# Substitutions in a nanobody against a Bacillaceae glutaredoxin domain-containing protein

The starting nanobody: QVQLVESGGGLVQAGGSLRLSCAASGSIYSGARMGWYRQAPGKQRELVAAINIFGRTEYADSVKGRFTLSRDNAKNTVYLQMNSLKPEDTAVYYCNVRALEDYWGQGTQVTVSS

Its target, a glutaredoxin domain-containing protein from Bacillaceae: MNQREVQVYISSNCKECDDLLHFLDKKNVKYISKNTSRNKSYLKEIQEENVYVTPVVKAYGNWILGFQEDQLSDVLGL

A model of the two together, with the target as the first chain:
């Protein structure tokens, strides 16, 4: 379910992705990561939303492109 | 669901070493955060070490420089090398996998005698 789910779309060898996951880990956020480099259906999921970059966070009905720390904090109530 | 098999605990003299391992199987998302927590009697469970899919690690200050966490993503297994053990490290050590939920192993006892 996506009501309280946090989904993070990442790609392999992505420093910004690693930094985003580290931020979430430090805040004790529970999430699933979807590696678009290893599973093309994940890439299709974000492209259907006209998103062509990683990382992307889908959380609480919001799509957050890139590692936007302040927006991510606001959406997740951190 | 998710099954966690821990091994490597035991009794060791202060200054000694132990290596813990935890193999995860079942319905897990590839690349979940994995790690180890510990709980001594009368204390809260505390983070010892965690590692993400990219290999980035976190350590509790009390174990930095003595403990090393590594993972084998192909086997969904993490290893905690514990060196220079102290009596204060005595606790039940729990493997953890974090995704949408936290999954926990049954725990393995580590006892460090003076």
């Amino acid at each position: 379910m996506n009501q309280r789910e946090v989904q993070v779309y990442i790609s392999s060898n992505c420093k910004e992705c690693d930094d985003l996951l580290h931020f979430l880990d430090k805040k004790n956020v529970k999430y699933i990561s979807k590696n678009t480099s290893r599973n093309k259906s994940y890439l299709k999921e974000i492209q259907e939303e006209n998103v062509y970059v990683t990382p992307v966070v889908k959380a609480y009905g919001n799509w957050i492109l890139g590692f936007q720390e302040d927006q991510l904090s606001d959406v997740l109530g951190l | 669901q998710v099954q966690l098999v821990e091994s490597g605990g035991g009794l060791v003299q202060a200054g000694g070493s132990l290596r813990l391992s935890c193999a995860a199987s079942g319905s897990i998302y590839s690349g979940a955060r994995m790690g180890w927590y510990r709980q001594a009697p009368g204390k809260q469970r505390e983070l010892v070490a965690a590692i993400n899919i990219f290999g980035r690690t976190e350590y509790a200050d009390s174990v930095k420089g003595r403990f090393t966490l590594s993972r084998d993503n192909a086997k969904n297994t993490v290893y905690l090398q514990m060196n220079s053990l102290k009596p204060e490290d005595t606790a039940v050590y729990y493997c953890n996998v974090r995704a949408l939920e936290d999954y926990w192993g049954q725990g393995t006892q580590v006892t460090v005698s003076s």

Numbering is sequential along each chain, with no antibody scheme. All structures are models, and their effects on binding are predicted rather than measured.

The binder's CDR2 lies against a helical stretch of the target. Binder F54 packs against target I10, C17, D18 and L21, while binder R33, R56 and E58 form salt bridges with target D25, D19 and K26, respectively. In CDR3, A99 makes a backbone hydrogen bond with target Y31, L100 rests against target E5, Y31 and I32, and D102 pairs with target K30.

Each candidate substitutes binder residues in the baseline, the best design so far, and is compared with it. The baseline changes only where stated.

## L100→F/D102→Y

What happens when both CDR3 positions become aromatic? Predicted binding is greatly reduced, and no reliable pose emerges. Tyrosine cannot reproduce the salt bridge to target K30, and phenylalanine may fit poorly where leucine meets target Y31 and I32. Either could be responsible.

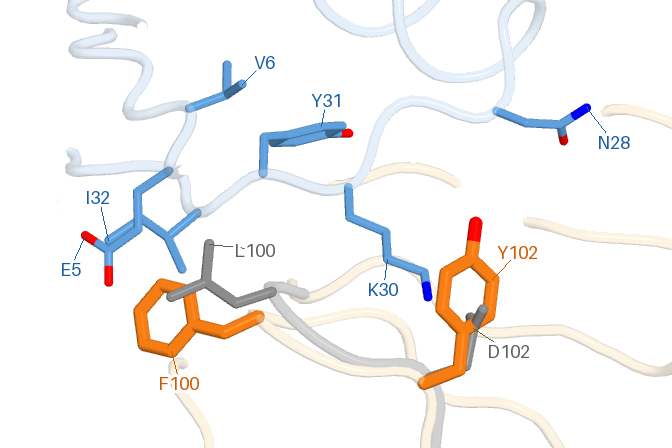
L100→F/D102→Y on the baseline pose near target K30, Y31 and I32, with old side chains gray, new ones orange and target residues blue. In every panel, a dashed line is a polar contact in that particular model; the text counts only contacts that most of the models share.

## S30→I/E58→D

How does a shorter acid fare alongside a new isoleucine? This candidate underperforms in silico. E58 packs against target H22 and K26 and bridges to the latter, whereas aspartate, one carbon shorter, only grazes K26. Binder I30 adds just a faint contact with target S33, probably too little to compensate.

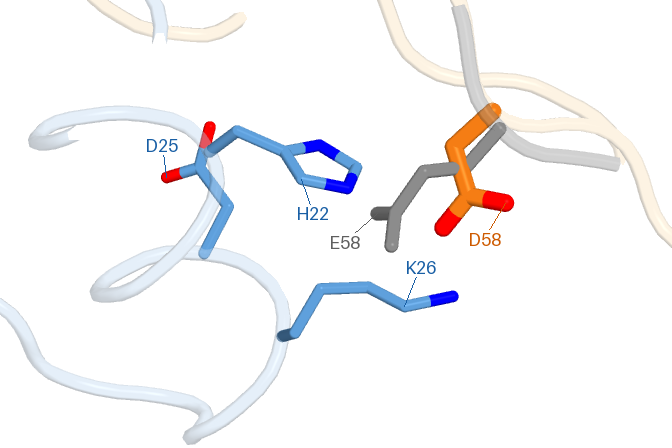
E58→D beside target H22, D25 and K26.

## Y29→F/A99→F

What do two phenylalanines do near target I32? The candidate scores far below the baseline, with no dependable pose. Binder Y29, which packs on that isoleucine, loses only its hydroxyl. Position 99 gains a whole ring, which might obstruct its backbone bond to target Y31.

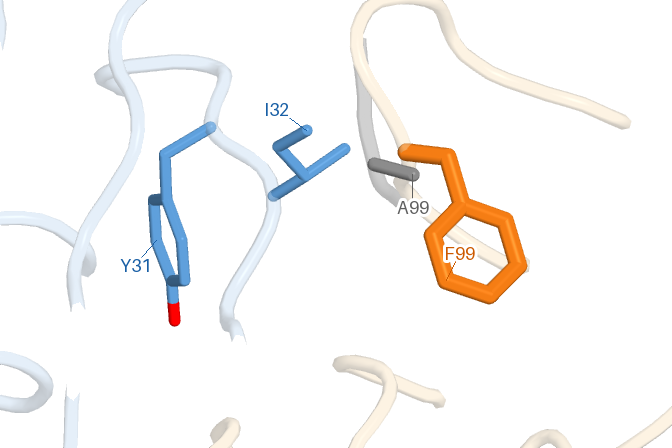
A99→F on the baseline pose, beside target Y31 and I32.

## S30→N/F54→W

What follows from enlarging the CDR2 aromatic and placing an amide in CDR1? By the model, the candidate is much less likely to bind, and its placement is uncertain. Binder S30 has no stable contact to lose, so suspicion falls on tryptophan, which may be too large for the site by target I10 and L21.

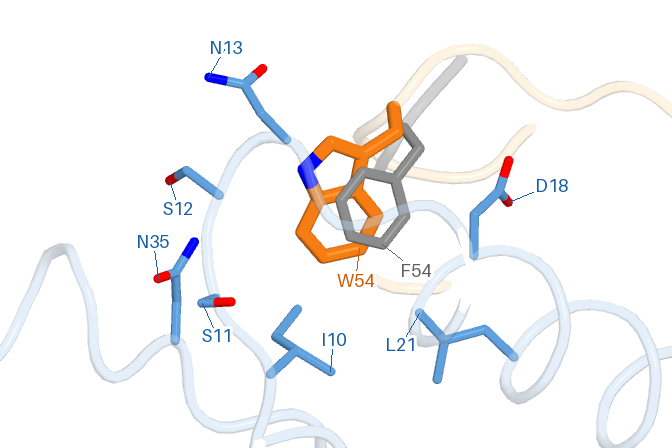
F54→W on the baseline pose, near target I10, D18 and L21.

## S30→T/I53→V

What comes of adding a methyl group at one position and removing one at another? Predicted binding is improved, making this the new baseline. Binder T30, like serine, holds no steady contact. V53 trades isoleucine's packing on target I10 for light touches on target I10, L21 and S33. Binder G31 gains backbone hydrogen bonding to target S33, suggesting that CDR1 settles better, although neither substitution can be credited alone.

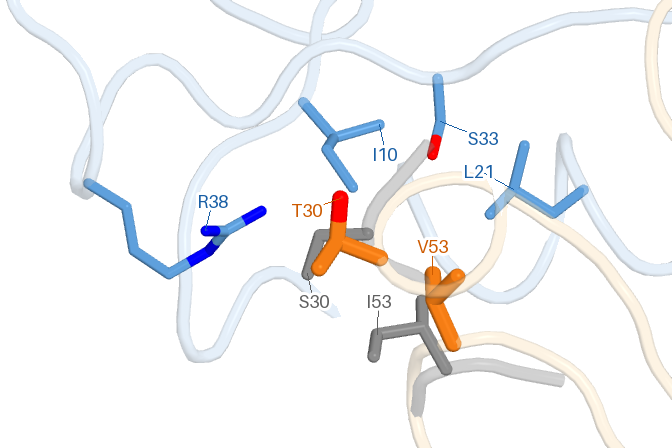
S30→T/I53→V with target I10, L21, S33 and R38.

## A32→S/A99→F

How does phenylalanine at 99 fare with a different partner? The candidate underperforms badly in silico and finds no convincing pose. Binder A32 has no lasting target contact, so the recurring ring, beside the backbone bond to target Y31, is the likelier cause.

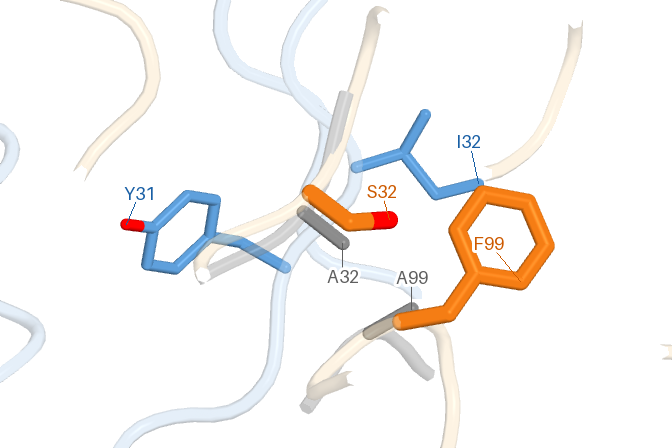
A32→S/A99→F with target Y31 and I32.

## R33→Q/E58→D

What is the effect of shortening both side chains? This candidate scores below the baseline. Glutamine still packs against target D25, but a neutral hydrogen bond replaces arginine's salt bridge, plausibly a poorer match for an acid. Binder E58 only brushes target K26 in this baseline, and aspartate loses even that.

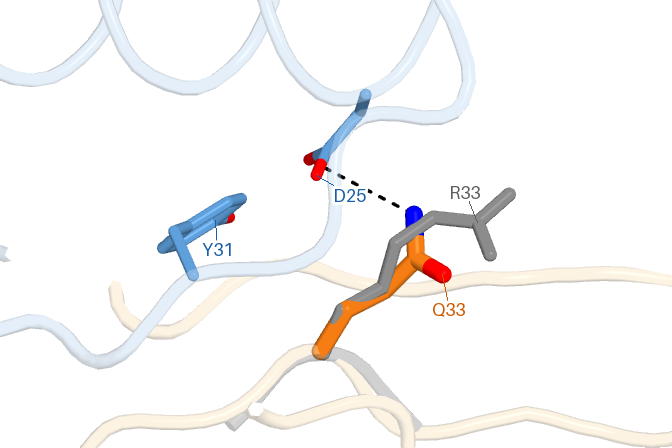
R33→Q near target D25 and Y31.

## F54→D/E58→D

What happens with two aspartates in CDR2? Predicted binding falls sharply, leaving no trustworthy pose. Replacing F54 removes the ring that covers target I10 and L21 and would put a negative charge near target D18. That probably matters more than the marginal contact at binder position 58.

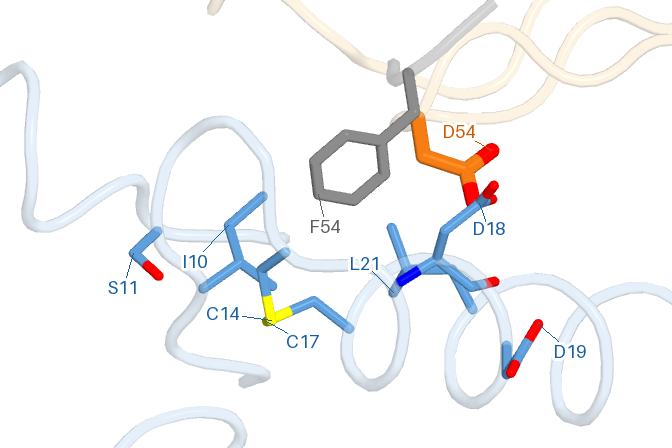
F54→D on the baseline pose, among target I10, C17, D18 and L21.

## R33→H/A99→M

How do histidine and methionine serve here? The model finds this candidate far less likely to bind and cannot place it confidently. Histidine is shorter than arginine and mostly neutral, a poor salt-bridge partner for target D25. Methionine may also crowd the backbone pairing with target Y31.

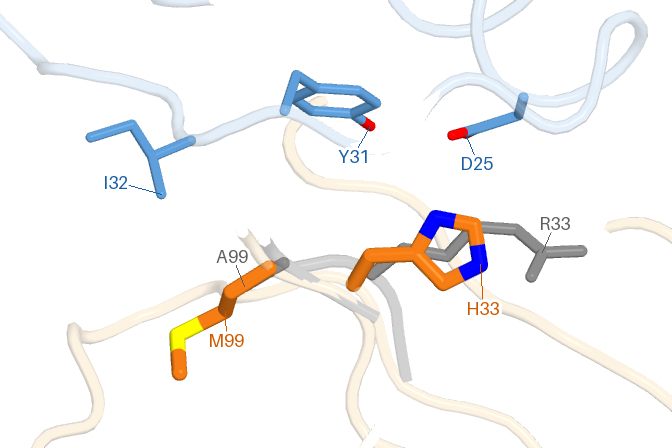
R33→H/A99→M on the baseline pose, with target D25, Y31 and I32.

## F54→M/L100→R

What if two packing residues become long and flexible? The result scores far below the baseline, without a settled pose. Methionine lacks the flat ring that meets target I10 and L21, while arginine brings charge to leucine's site by target Y31 and I32. Both patches may suffer.

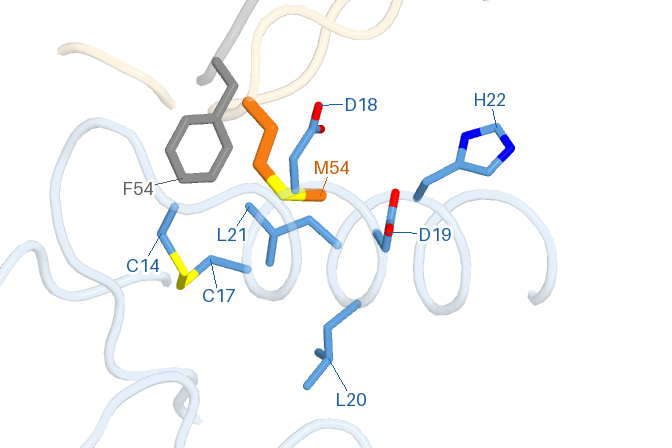
F54→M on the baseline pose, near target C17, D18 and L21.

## G31→R/D102→N

How does a shift toward positive charge play out? Predicted binding is greatly reduced, and the model offers no firm pose. Binder G31 bonds to target S33 through its backbone, a close approach that arginine could hinder. Asparagine also removes the charge that pairs with target K30.

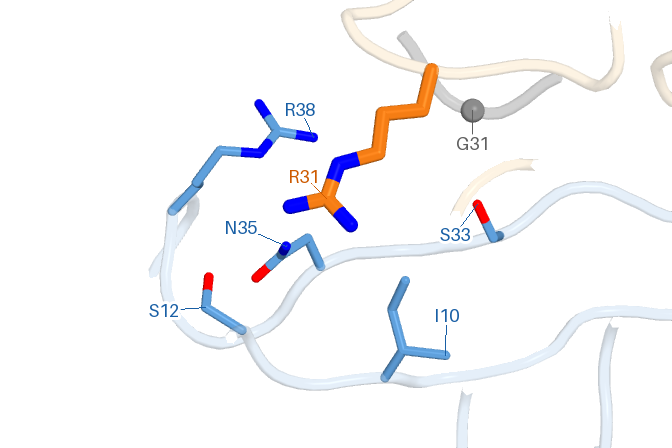
G31→R on the baseline pose, near target I10, S33 and R38.

## R33→K/L100→R

What results from lysine in CDR1 and arginine in CDR3? The candidate heavily underperforms in silico and adopts a different pose. Binder K33 leaves target D25 for a backbone hydrogen bond with target N62. Binder R100 abandons leucine's site, packing on target Y60 and L76 and pairing backbones with target V75. These contacts apparently cannot replace the original ones.

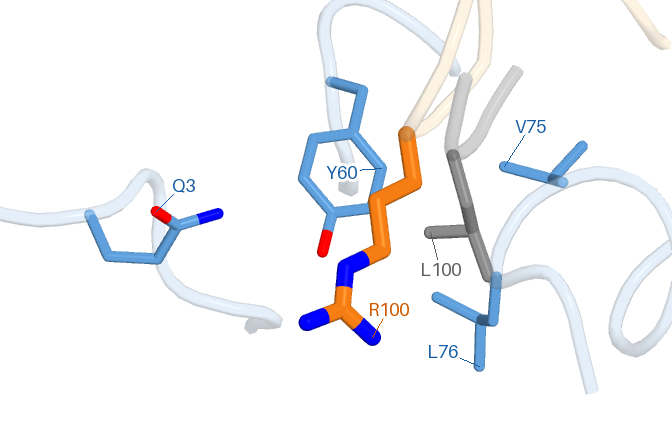
L100→R with target Y60, V75 and L76, the baseline binder laid onto the candidate's pose.

## T30→M/A99→F

What does methionine in CDR1 do alongside phenylalanine at 99? By the model, binding becomes much less likely, with no reliable pose. Binder T30 has no steady contact to give up. Every candidate carrying F99 has fared this way, which suggests a poor fit beside target Y31, though the substitution is never isolated.

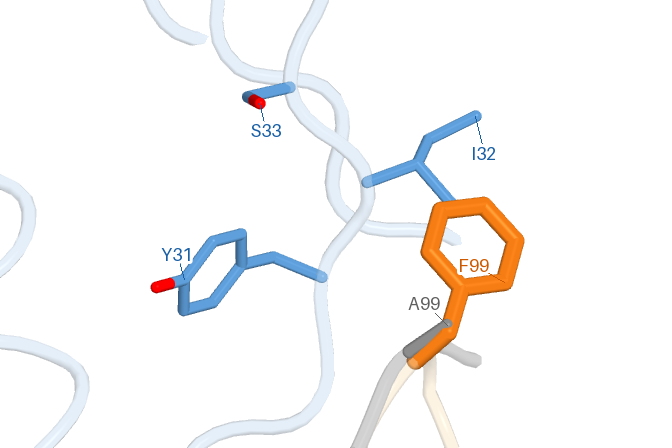
A99→F on the baseline pose, near target Y31, I32 and S33.

## E58→L/A99→D

What happens when CDR2 loses an acid and CDR3 gains one? This candidate outperforms the baseline in silico and replaces it. Where glutamate only brushes target K26, leucine packs against target H22, D25 and K26, plausibly covering their nonpolar portions. Binder D99 merely grazes target I32, without alanine's backbone bond to target Y31. Also lost are binder G31's bond to target S33, R33's packing on target D25 and R98's bond to target N28. Leucine's packing may outweigh these losses, but it is not tested alone.

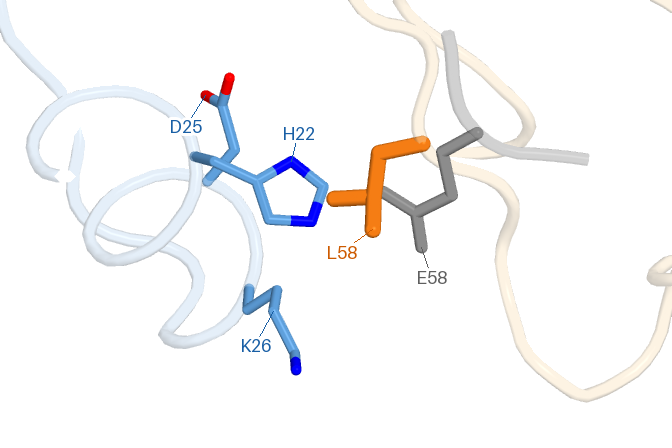
E58→L beside target H22, D25 and K26.

## I28→S/A32→S

What do two serines in CDR1 change? Predicted binding is improved, and the candidate becomes the baseline. Neither position holds a steady target contact before or after, so the effect may come through loop shape. The contacts just lost by binder G31, R33 and R98 return, and D99 shows the backbone bond to target Y31, although binder R56 loses its hydrogen bond to target H22.

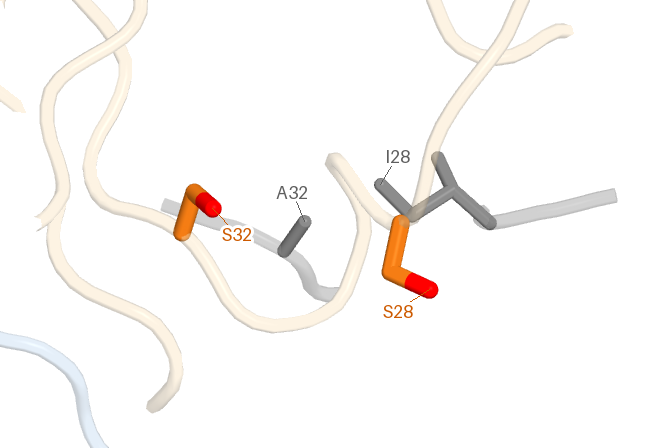
I28→S/A32→S, with no target residue near enough to be drawn.

## D99→W/L100→E

How does an aromatic followed by an acid suit CDR3? The candidate scores far below the baseline. Binder W99 loses the backbone bond to target Y31 and only skims target I32, S33 and R38. E100 leaves leucine's site to pack and hydrogen-bond with target Y42. Binder R56 regains its bond to target H22, but the restored G31, R33 and R98 contacts vanish, suggesting displaced loops.

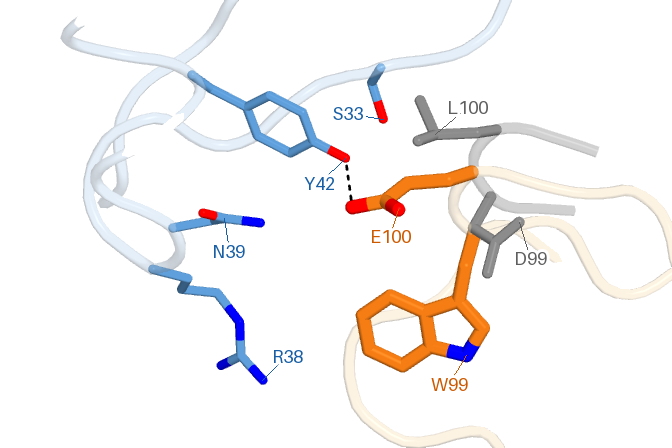
D99→W/L100→E with target S33, R38 and Y42, the baseline binder laid onto the candidate's pose.

## F54→W/L58→F

What is the effect of more bulk in CDR2? Predicted binding drops steeply, and no credible pose remains. Tryptophan may again overfill the site by target I10 and L21, while phenylalanine could disturb leucine's fit against target H22, D25 and K26.

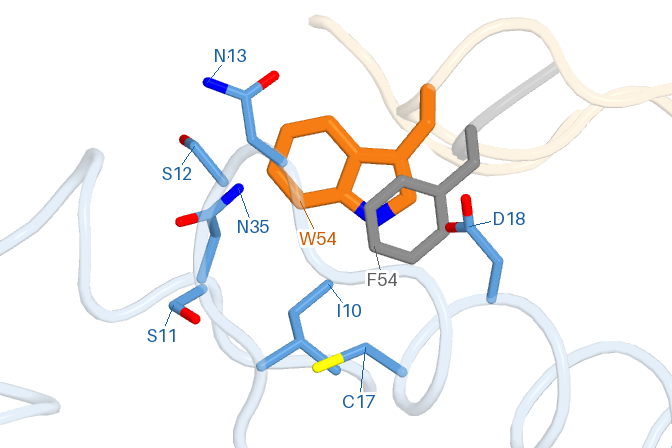
F54→W near target I10, C17 and D18.

## R33→I/L100→K

What if a positive charge moves from CDR1 to CDR3? The model rates this candidate much less likely to bind and leaves its position unresolved. Isoleucine cannot form a salt bridge with target D25, and lysine would bring charge to leucine's packing site, near the similarly charged target K30.

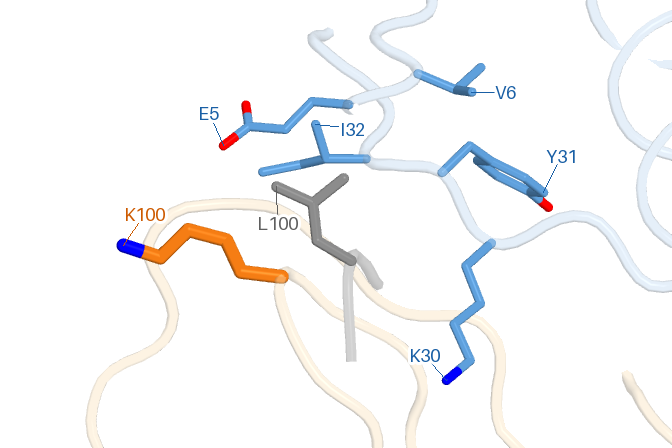
L100→K on the baseline pose, near target E5, K30, Y31 and I32.

## R33→Y/L100→M

How do tyrosine and methionine compare with arginine and leucine? They underperform by a wide margin in silico. Binder Y33 has no salt bridge and just brushes target D25 and Y31. M100 exchanges firm packing for glancing contacts with target Q3, R4, I32, K34 and Y42. The backbone bonds from binder G31 and D99 disappear too, suggesting a loosened interface.

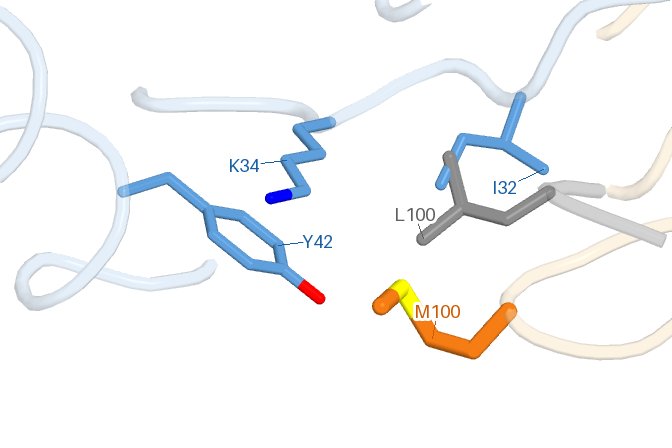
L100→M with target I32, K34 and Y42, the baseline binder laid onto the candidate's pose.

## The final design and what the target favors

The best design carries I28→S/S30→T/A32→S/I53→V/E58→L/A99→D. It scores far above the start, with a confidently modelled interface.

Its sequence: QVQLVESGGGLVQAGGSLRLSCAASGSSYTGSRMGWYRQAPGKQRELVAAINVFGRTLYADSVKGRFTLSRDNAKNTVYLQMNSLKPEDTAVYYCNVRDLEDYWGQGTQVTVSS

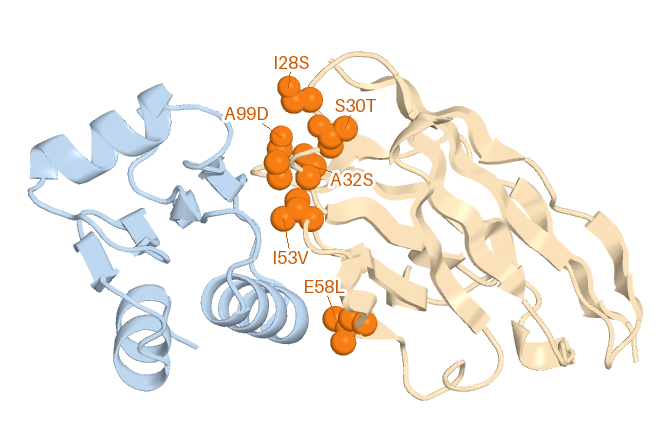
The whole final complex, with the target pale blue, the binder pale orange and side chains that differ from the start as orange spheres.

Because substitutions come in pairs, preferences at single positions are inferences. Along the target's helical face, the predictions favor phenylalanine at binder position 54 against target I10, C17, D18 and L21, and leucine at 58 against target H22, D25 and K26. They favor arginine at 33 for target D25, where even the lysine candidate falls short.

In CDR3, they favor leucine at 100 against target E5, Y31 and I32, and aspartate at 102 for target K30. Small residues, glycine at 31 and alanine or aspartate at 99, appear to allow the backbone bonds to target S33 and Y31. Binder N52, R56 and R98 supply polar contacts with target D18, D19 and N28, respectively, but are never varied.

The predictions argue against bulk at binder position 99, aspartate at 58, and any of the replacements tried at 33, 54 or 100. They favor keeping those anchors while making modest changes in the surrounding loops, even at positions that hardly touch the target.